Interviewer: The target is a CPCC family cysteine-rich protein from an unclassified Phenylobacterium: MTAETERTPSWPCACCGCATLKFSPWEDGHEGCPVCCWTDDQVQSRDPNFPGGANDVSLSEARENYRKLGVSDPQWIAYARPPRPDETPV

The starting design is an 81-residue minibinder: MKNYNVEEAIEKLEKILQKFAGKSRLAPIFFKQFIKIVKSAKNKEELLELLVKSARRFAESQEDEDFSKEEFIDSIKKVLQ

In silico complex, binder last:
Amino acid sequence: MTAETERTPSWPCACCGCATLKFSPWEDGHEGCPVCCWTDDQVQSRDPNFPGGANDVSLSEARENYRKLGVSDPQWIAYARPPRPDETPV
Amino acid sequence: MKNYNVEEAIEKLEKILQKFAGKSRLAPIFFKQFIKIVKSAKNKEELLELLVKSARRFAESQEDEDFSKEEFIDSIKKVLQ
Repeated sequence: MTAETERTPSWPCACCGCATLKFSPWEDGHEGCPVCCWTDDQVQSRDPNFPGGANDVSLSEARENYRKLGVSDPQWIAYARPPRPDETPV
Repeated sequence: MKNYNVEEAIEKLEKILQKFAGKSRLAPIFFKQFIKIVKSAKNKEELLELLVKSARRFAESQEDEDFSKEEFIDSIKKVLQ
């Protein structure tokens, strides 16, 4: 185990549901998910249809994009990746 | 009403990210977050507070052992110099 892994991902991304977030979404947010590229945003999490904030698309739209394309927003398609086994939603 | 130059700050942030994290898959996404912070912050003090907070989250996400968290954060703190 390296010192770089002391803060284990433990919170699900609001968009894809994968356990990828290292910081609690209840405190500050703005963490980016390495699977779907969604940026955690408290306002968009509380109002899934809000199209602004940290992301250019609403959470509802991002969830649809993830289901169809594997990414929260098509502009990030080159940066998305599949979840690792320990990141998958249970 | 801003007491800093938005375009200058964005250009410096891009260079900092390329210098420290040009290989990071998340760098473009965090750059977009930095741009949003630069455009939305009310003043220099709020800008630096929000940038440093966001930069710390990016730094904790880096798996590259050669990435220096301290030097990166220091560079972000000096973005308006």

Where do they meet?

Designer: Every structure and effect on binding here comes from computation rather than experiment. The binder's helix 2 and the loop before it lie across target P34, C37, W76 and Y79, a largely nonpolar patch, and reach target D56. Helix 3 meets target K22, F23 and D28. Each round mutates the best design so far, the template.

Interviewer: Does L26->Y/P28->G/E60->Q/Q62->P strengthen the binder's predicted hold on the target?

Designer: No, predicted binding gets weaker. In the template, L26 rests on target P34, P28 on target Y79, and E60 against target K22 and F23, while Q62 has no steady partner. The variant cannot be placed reliably, and no single mutation can be blamed.

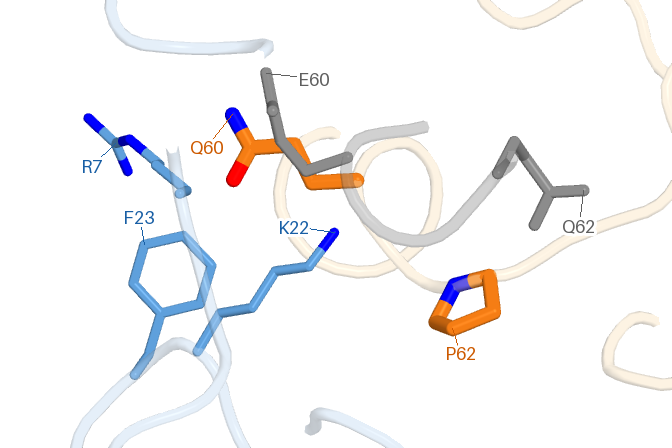
E60->Q and Q62->P near target R7, K22 and F23, with old side chains gray, new ones orange and target residues blue. Throughout, dashed lines are the polar contacts of just the one model drawn; the text goes by what most predictions agree on, which may be fewer bonds.

Interviewer: Is binding gained or reduced with R25->P?

Designer: Reduced, in the prediction. From its loop, binder R25 hydrogen-bonds to the backbone of target Y79 and A80 and leans on target R81 despite their shared charge. Proline cannot donate such bonds, a plausible cause, although its own placement is uncertain.

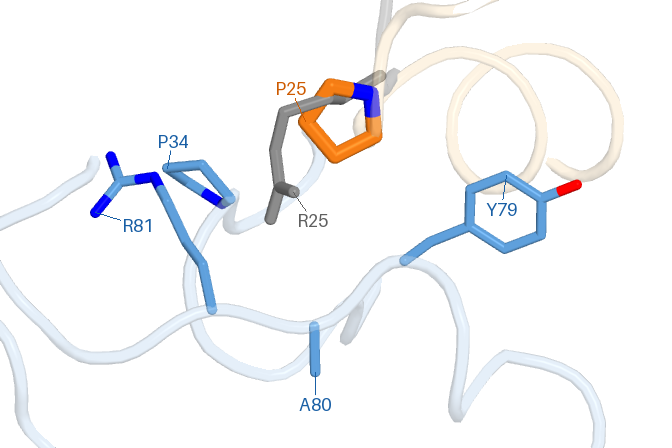
R25->P with target P34, Y79, A80 and R81.

Interviewer: True or false: relative to the template, P28->V/I29->L/Q62->H/E63->K would favor binding.

Designer: False; it is expected to disfavor binding. Binder P28 and I29 cover target Y79, C37 and W76, and binder E63 forms a salt bridge with target R84. Altered packing or the reversed charge could each hurt, but no dependable arrangement emerges to help separate them.

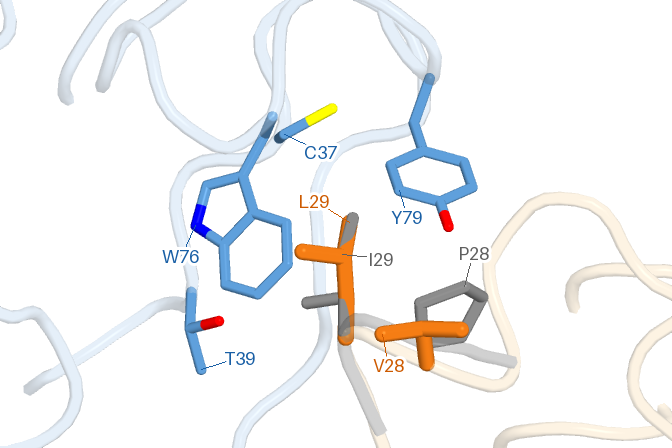
I29->L and P28->V with target C37, T39, W76 and Y79.

Interviewer: Tell me whether K36->L affects binding.

Designer: It seems to: modelled binding weakens. K36, on binder helix 2, pairs with target D56 and hydrogen-bonds to the backbone of target G53 and A54. Leucine's contacts are unresolved, but a hydrocarbon side chain can supply neither interaction.

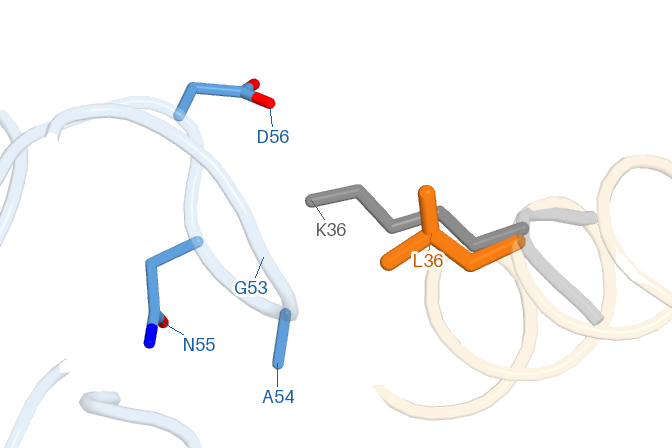
K36->L laid onto the earlier design's pose, with target G53, A54 and D56.

Interviewer: Does E60->R sacrifice binding strength?

Designer: No, predicted strength is roughly preserved, though without a gain the template keeps E60. This helix 3 residue touches target F23 and bonds to target K22 through its own backbone, which might explain why a charge reversal is tolerated. Where the arginine variant sits remains uncertain.

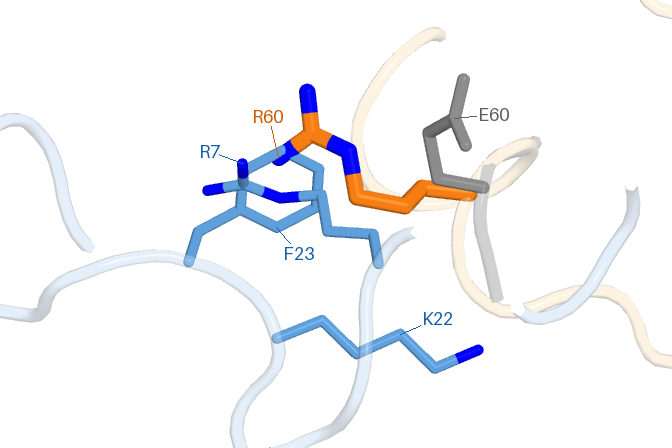
E60->R laid onto the earlier design's pose, with target R7, K22 and F23.

Interviewer: Is the R25->W variant a tighter or a looser binder than the template?

Designer: Looser, as computed, and with no trustworthy pose. Tryptophan is large, but its rigid ring probably cannot reproduce the way arginine's flexible, donor-rich side chain reaches the target backbone.

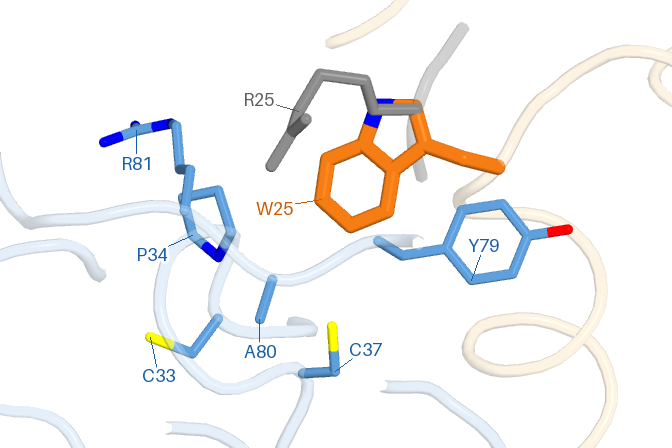
R25->W with target P34, Y79, A80 and R81.

Interviewer: Does L26->A strengthen the binder's hold?

Designer: No, the predicted hold weakens. L26, on binder helix 2, sits against the ring of target P34. Trimming it to a methyl group presumably gives up that nonpolar contact, though the variant's geometry is too doubtful to confirm it.

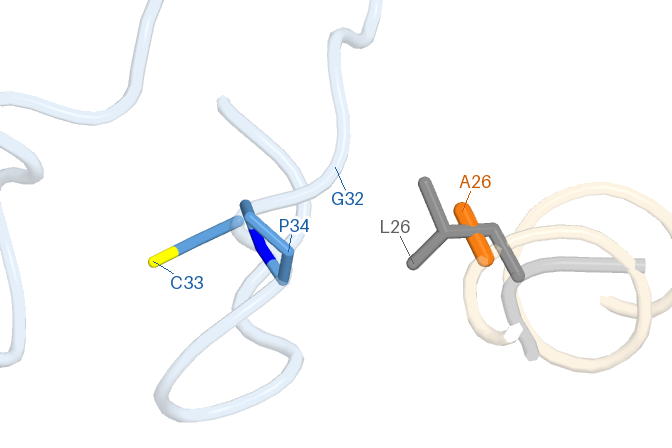
L26->A with target G32, C33 and P34.

Interviewer: Is binding gained or reduced with R25->A?

Designer: Reduced, by prediction, with the new contacts unclear. Alanine brings neither proline's backbone restriction nor tryptophan's bulk, so the simplest inference is that all three suffer from losing arginine's interactions.

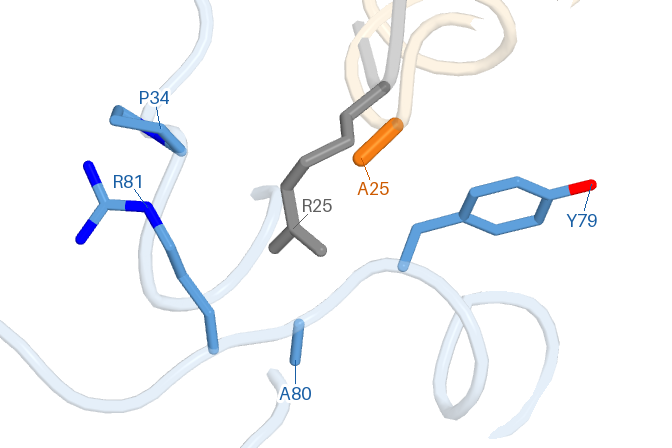
R25->A with target P34, Y79, A80 and R81.

Interviewer: True or false: E63->R would favor binding.

Designer: False; it is predicted to disfavor it. The binder's loop residue E63 pairs with target R84, and arginine would turn that attraction into repulsion. That is an inference from charge, since the variant has no well-defined placement.

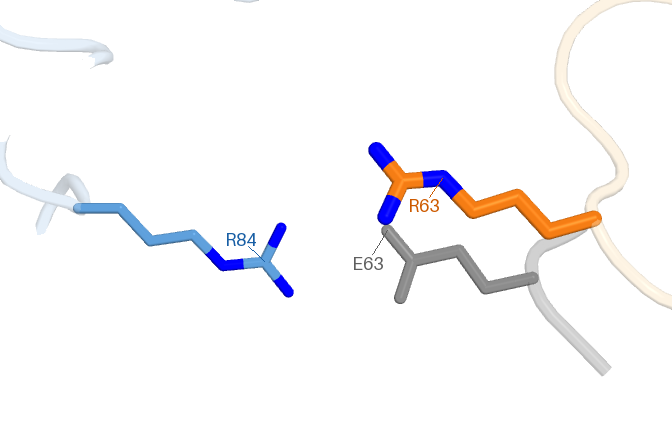
E63->R with target R84.

Interviewer: Tell me whether R25->I/I29->F/E60->Q/Q62->N affects binding.

Designer: Apparently so: computed binding weakens, and the pose is unreliable. Losing binder R25's hydrogen bonds could be enough. Phenylalanine might also crowd target C37 and W76, where isoleucine fits, but this round cannot isolate that.

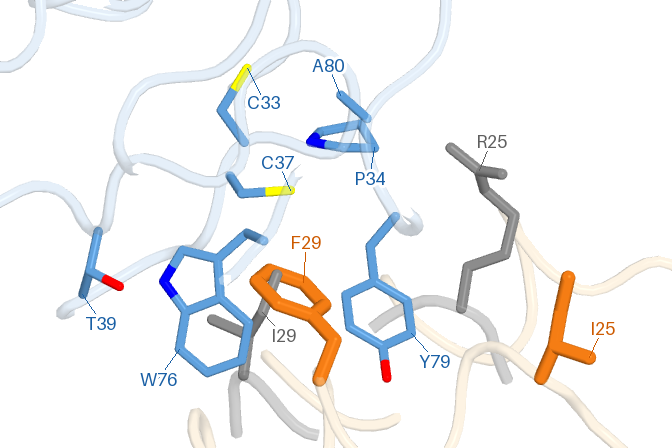
I29->F and R25->I with target P34, C37, W76 and Y79.

Interviewer: Does R25->Q/L26->I/I29->L/K32->L sacrifice binding strength?

Designer: Yes, predicted strength is lost. Binder K32 lies on target W76 and forms a salt bridge with target D56, which leucine cannot do. With R25 also gone, two nonpolar side chains reshaped and no clear view of the new interface, the cause stays open.

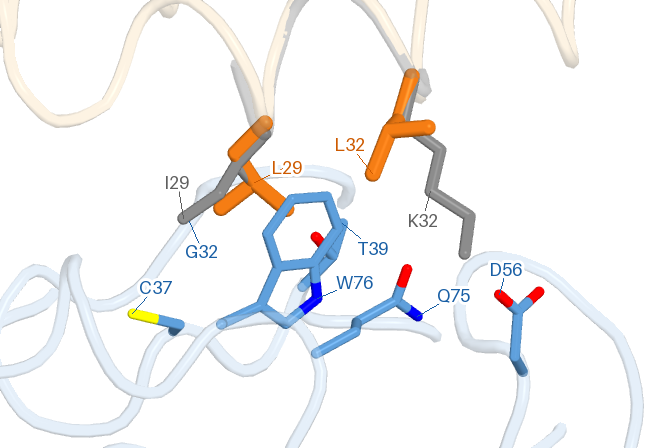
I29->L and K32->L laid onto the earlier design's pose, with target C37, D56 and W76.

Interviewer: Is the K53->N variant tighter or looser than the template?

Designer: Looser, in the model. K53, on binder helix 3, lies against target D28 in a salt bridge. Asparagine is shorter and neutral, so the missing charge pair is the likely cost, although its contacts cannot be read with confidence.

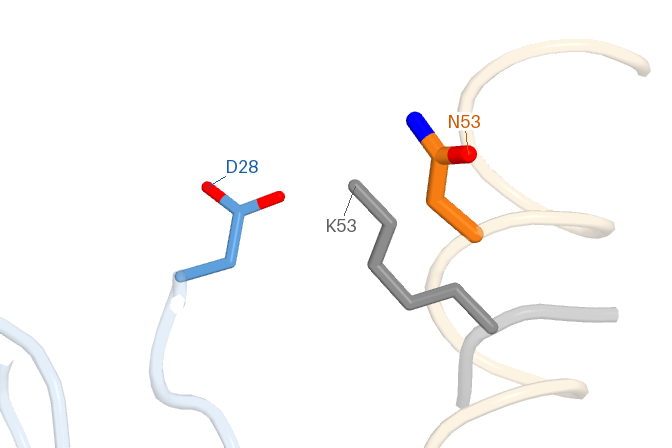
K53->N with target D28.

Interviewer: Does K36->Y strengthen the hold on the target?

Designer: No, binding is expected to weaken, and the starting design remains the template. The variant's position is uncertain. Tyrosine can donate a hydrogen bond, yet loses as leucine does, suggesting that the site around target D56 prefers lysine's charged tip.

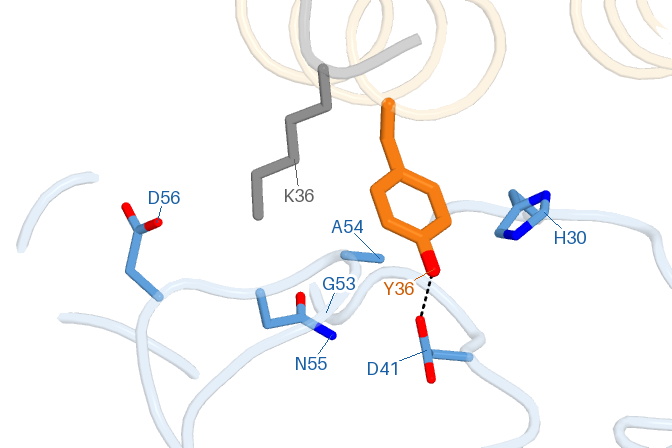
K36->Y with target G53, A54, N55 and D56.

Interviewer: Is binding gained or reduced with S61->H?

Designer: Gained, by a large predicted margin, and this becomes the template. Serine, on binder helix 3, only grazes target K22. Histidine nestles against target K22, E31 and P34 and hydrogen-bonds to E31, so its polar ring appears to fill space that serine leaves empty. Elsewhere, binder I29 gains contact with target Y79, and binder R57 with target H30.

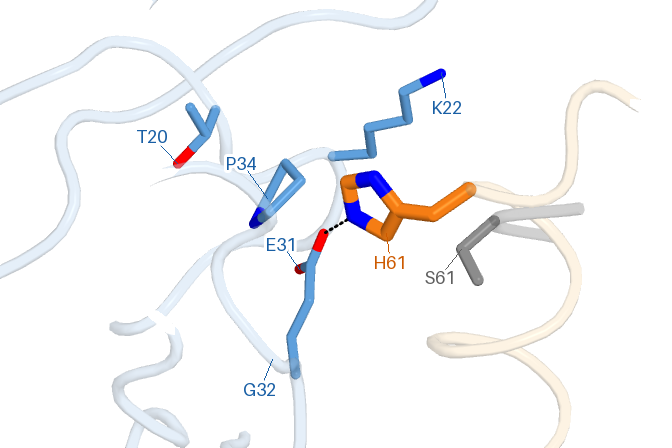
S61->H with target K22, E31 and P34.

Interviewer: True or false: relative to this template, P28->S would favor binding.

Designer: False; predicted binding is far worse, so P28 stays. Both residues touch target Y79. Binder R25 loses its bond to the backbone of target A80 and moves against target R81, but the contacts hardly explain so large a drop. Proline's rigidity early in helix 2 may matter.

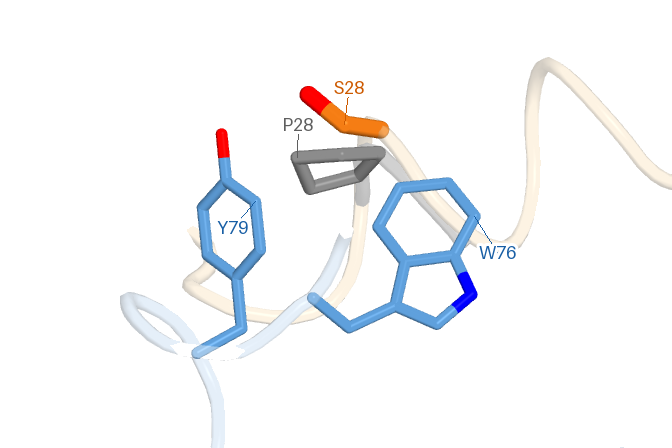
P28->S with target W76 and Y79.

Interviewer: Tell me whether I29->V affects binding.

Designer: It seems to: modelled binding improves, and V29 joins the template. One carbon smaller, valine still touches target C37, W76 and Y79, and perhaps lets helix 2 settle more comfortably. Binder R25 trades its bond to the backbone of target A80 for one to target P34, and comes against target R81. The A80 and R81 changes also accompany P28->S, so alone they explain neither outcome.

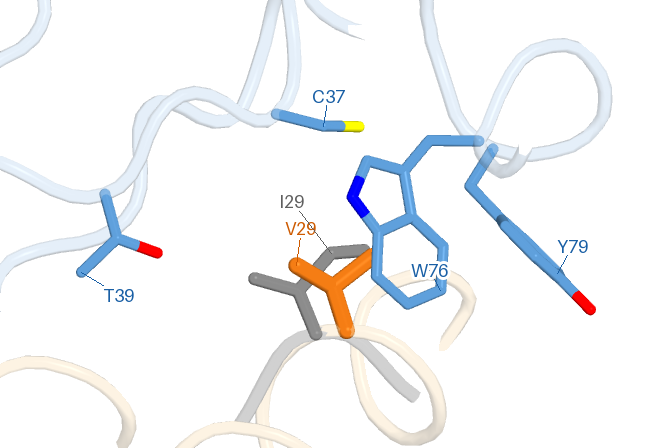
I29->V with target C37, T39, W76 and Y79.

Interviewer: Does L17->V/L26->M/K32->H/Q33->H sacrifice binding strength?

Designer: No, predicted strength improves, and all four are kept. Binder M26 retains target P34 and also reaches C37. Binder H32 stays on target W76, replaces lysine's salt bridge to D56 with a hydrogen bond and packing, and gives up a bond to target Q75. Binder H33 keeps glutamine's contact with target T39 and A54, but bonds to target H30 instead of the A54 backbone. Position 17, in binder helix 1, has no steady target contact before or after. No one mutation can take the credit.

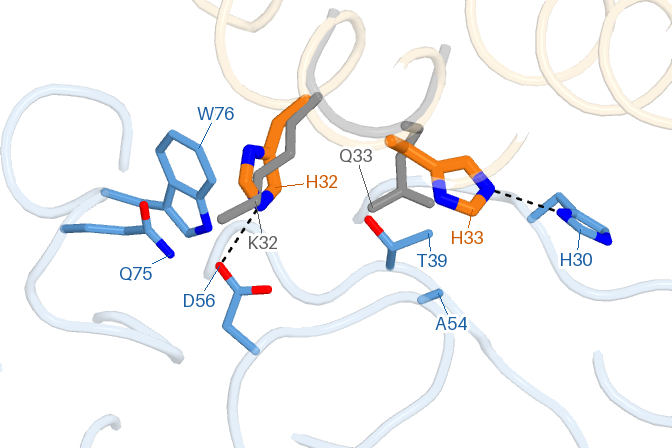
K32->H and Q33->H with target H30, T39, A54, D56 and W76.

Interviewer: Which design is best overall?

Designer: The one carrying L17->V/L26->M/I29->V/K32->H/Q33->H/S61->H. It is predicted to bind far better than the start, with a confidently modelled interface: MKNYNVEEAIEKLEKIVQKFAGKSRMAPVFFHHFIKIVKSAKNKEELLELLVKSARRFAEHQEDEDFSKEEFIDSIKKVLQ

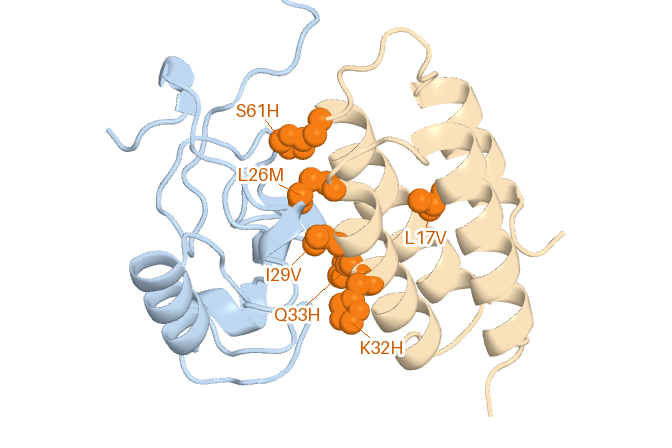
The whole final complex, with the target pale blue, the binder pale orange and side chains that differ from the start as orange spheres.

Interviewer: What does this target want from a binder?

Designer: The predictions favor a close-fitting nonpolar center surrounded by polar partners. The clearest single gain is histidine at binder position 61, reaching target K22, E31 and P34. Over target P34, C37, W76 and Y79, they favor proline at binder position 28, valine over isoleucine at 29, and a sizeable nonpolar side chain, leucine or methionine, at 26. Histidines at 32 and 33 offer hydrogen bonds to target D56 and H30, though they are supported only as part of a group.

Around that center, they favor binder R25 for bonding to the target backbone, K36 for target D56, K53 for target D28 and E63 for target R84. Binder R57 also pairs with target D28, but is never varied, and binder position 60 appears to tolerate arginine. The changes to avoid are replacing R25, shrinking 26 to alanine, putting serine at 28, removing the positive charge at 36 or 53, and reversing the charge at 63.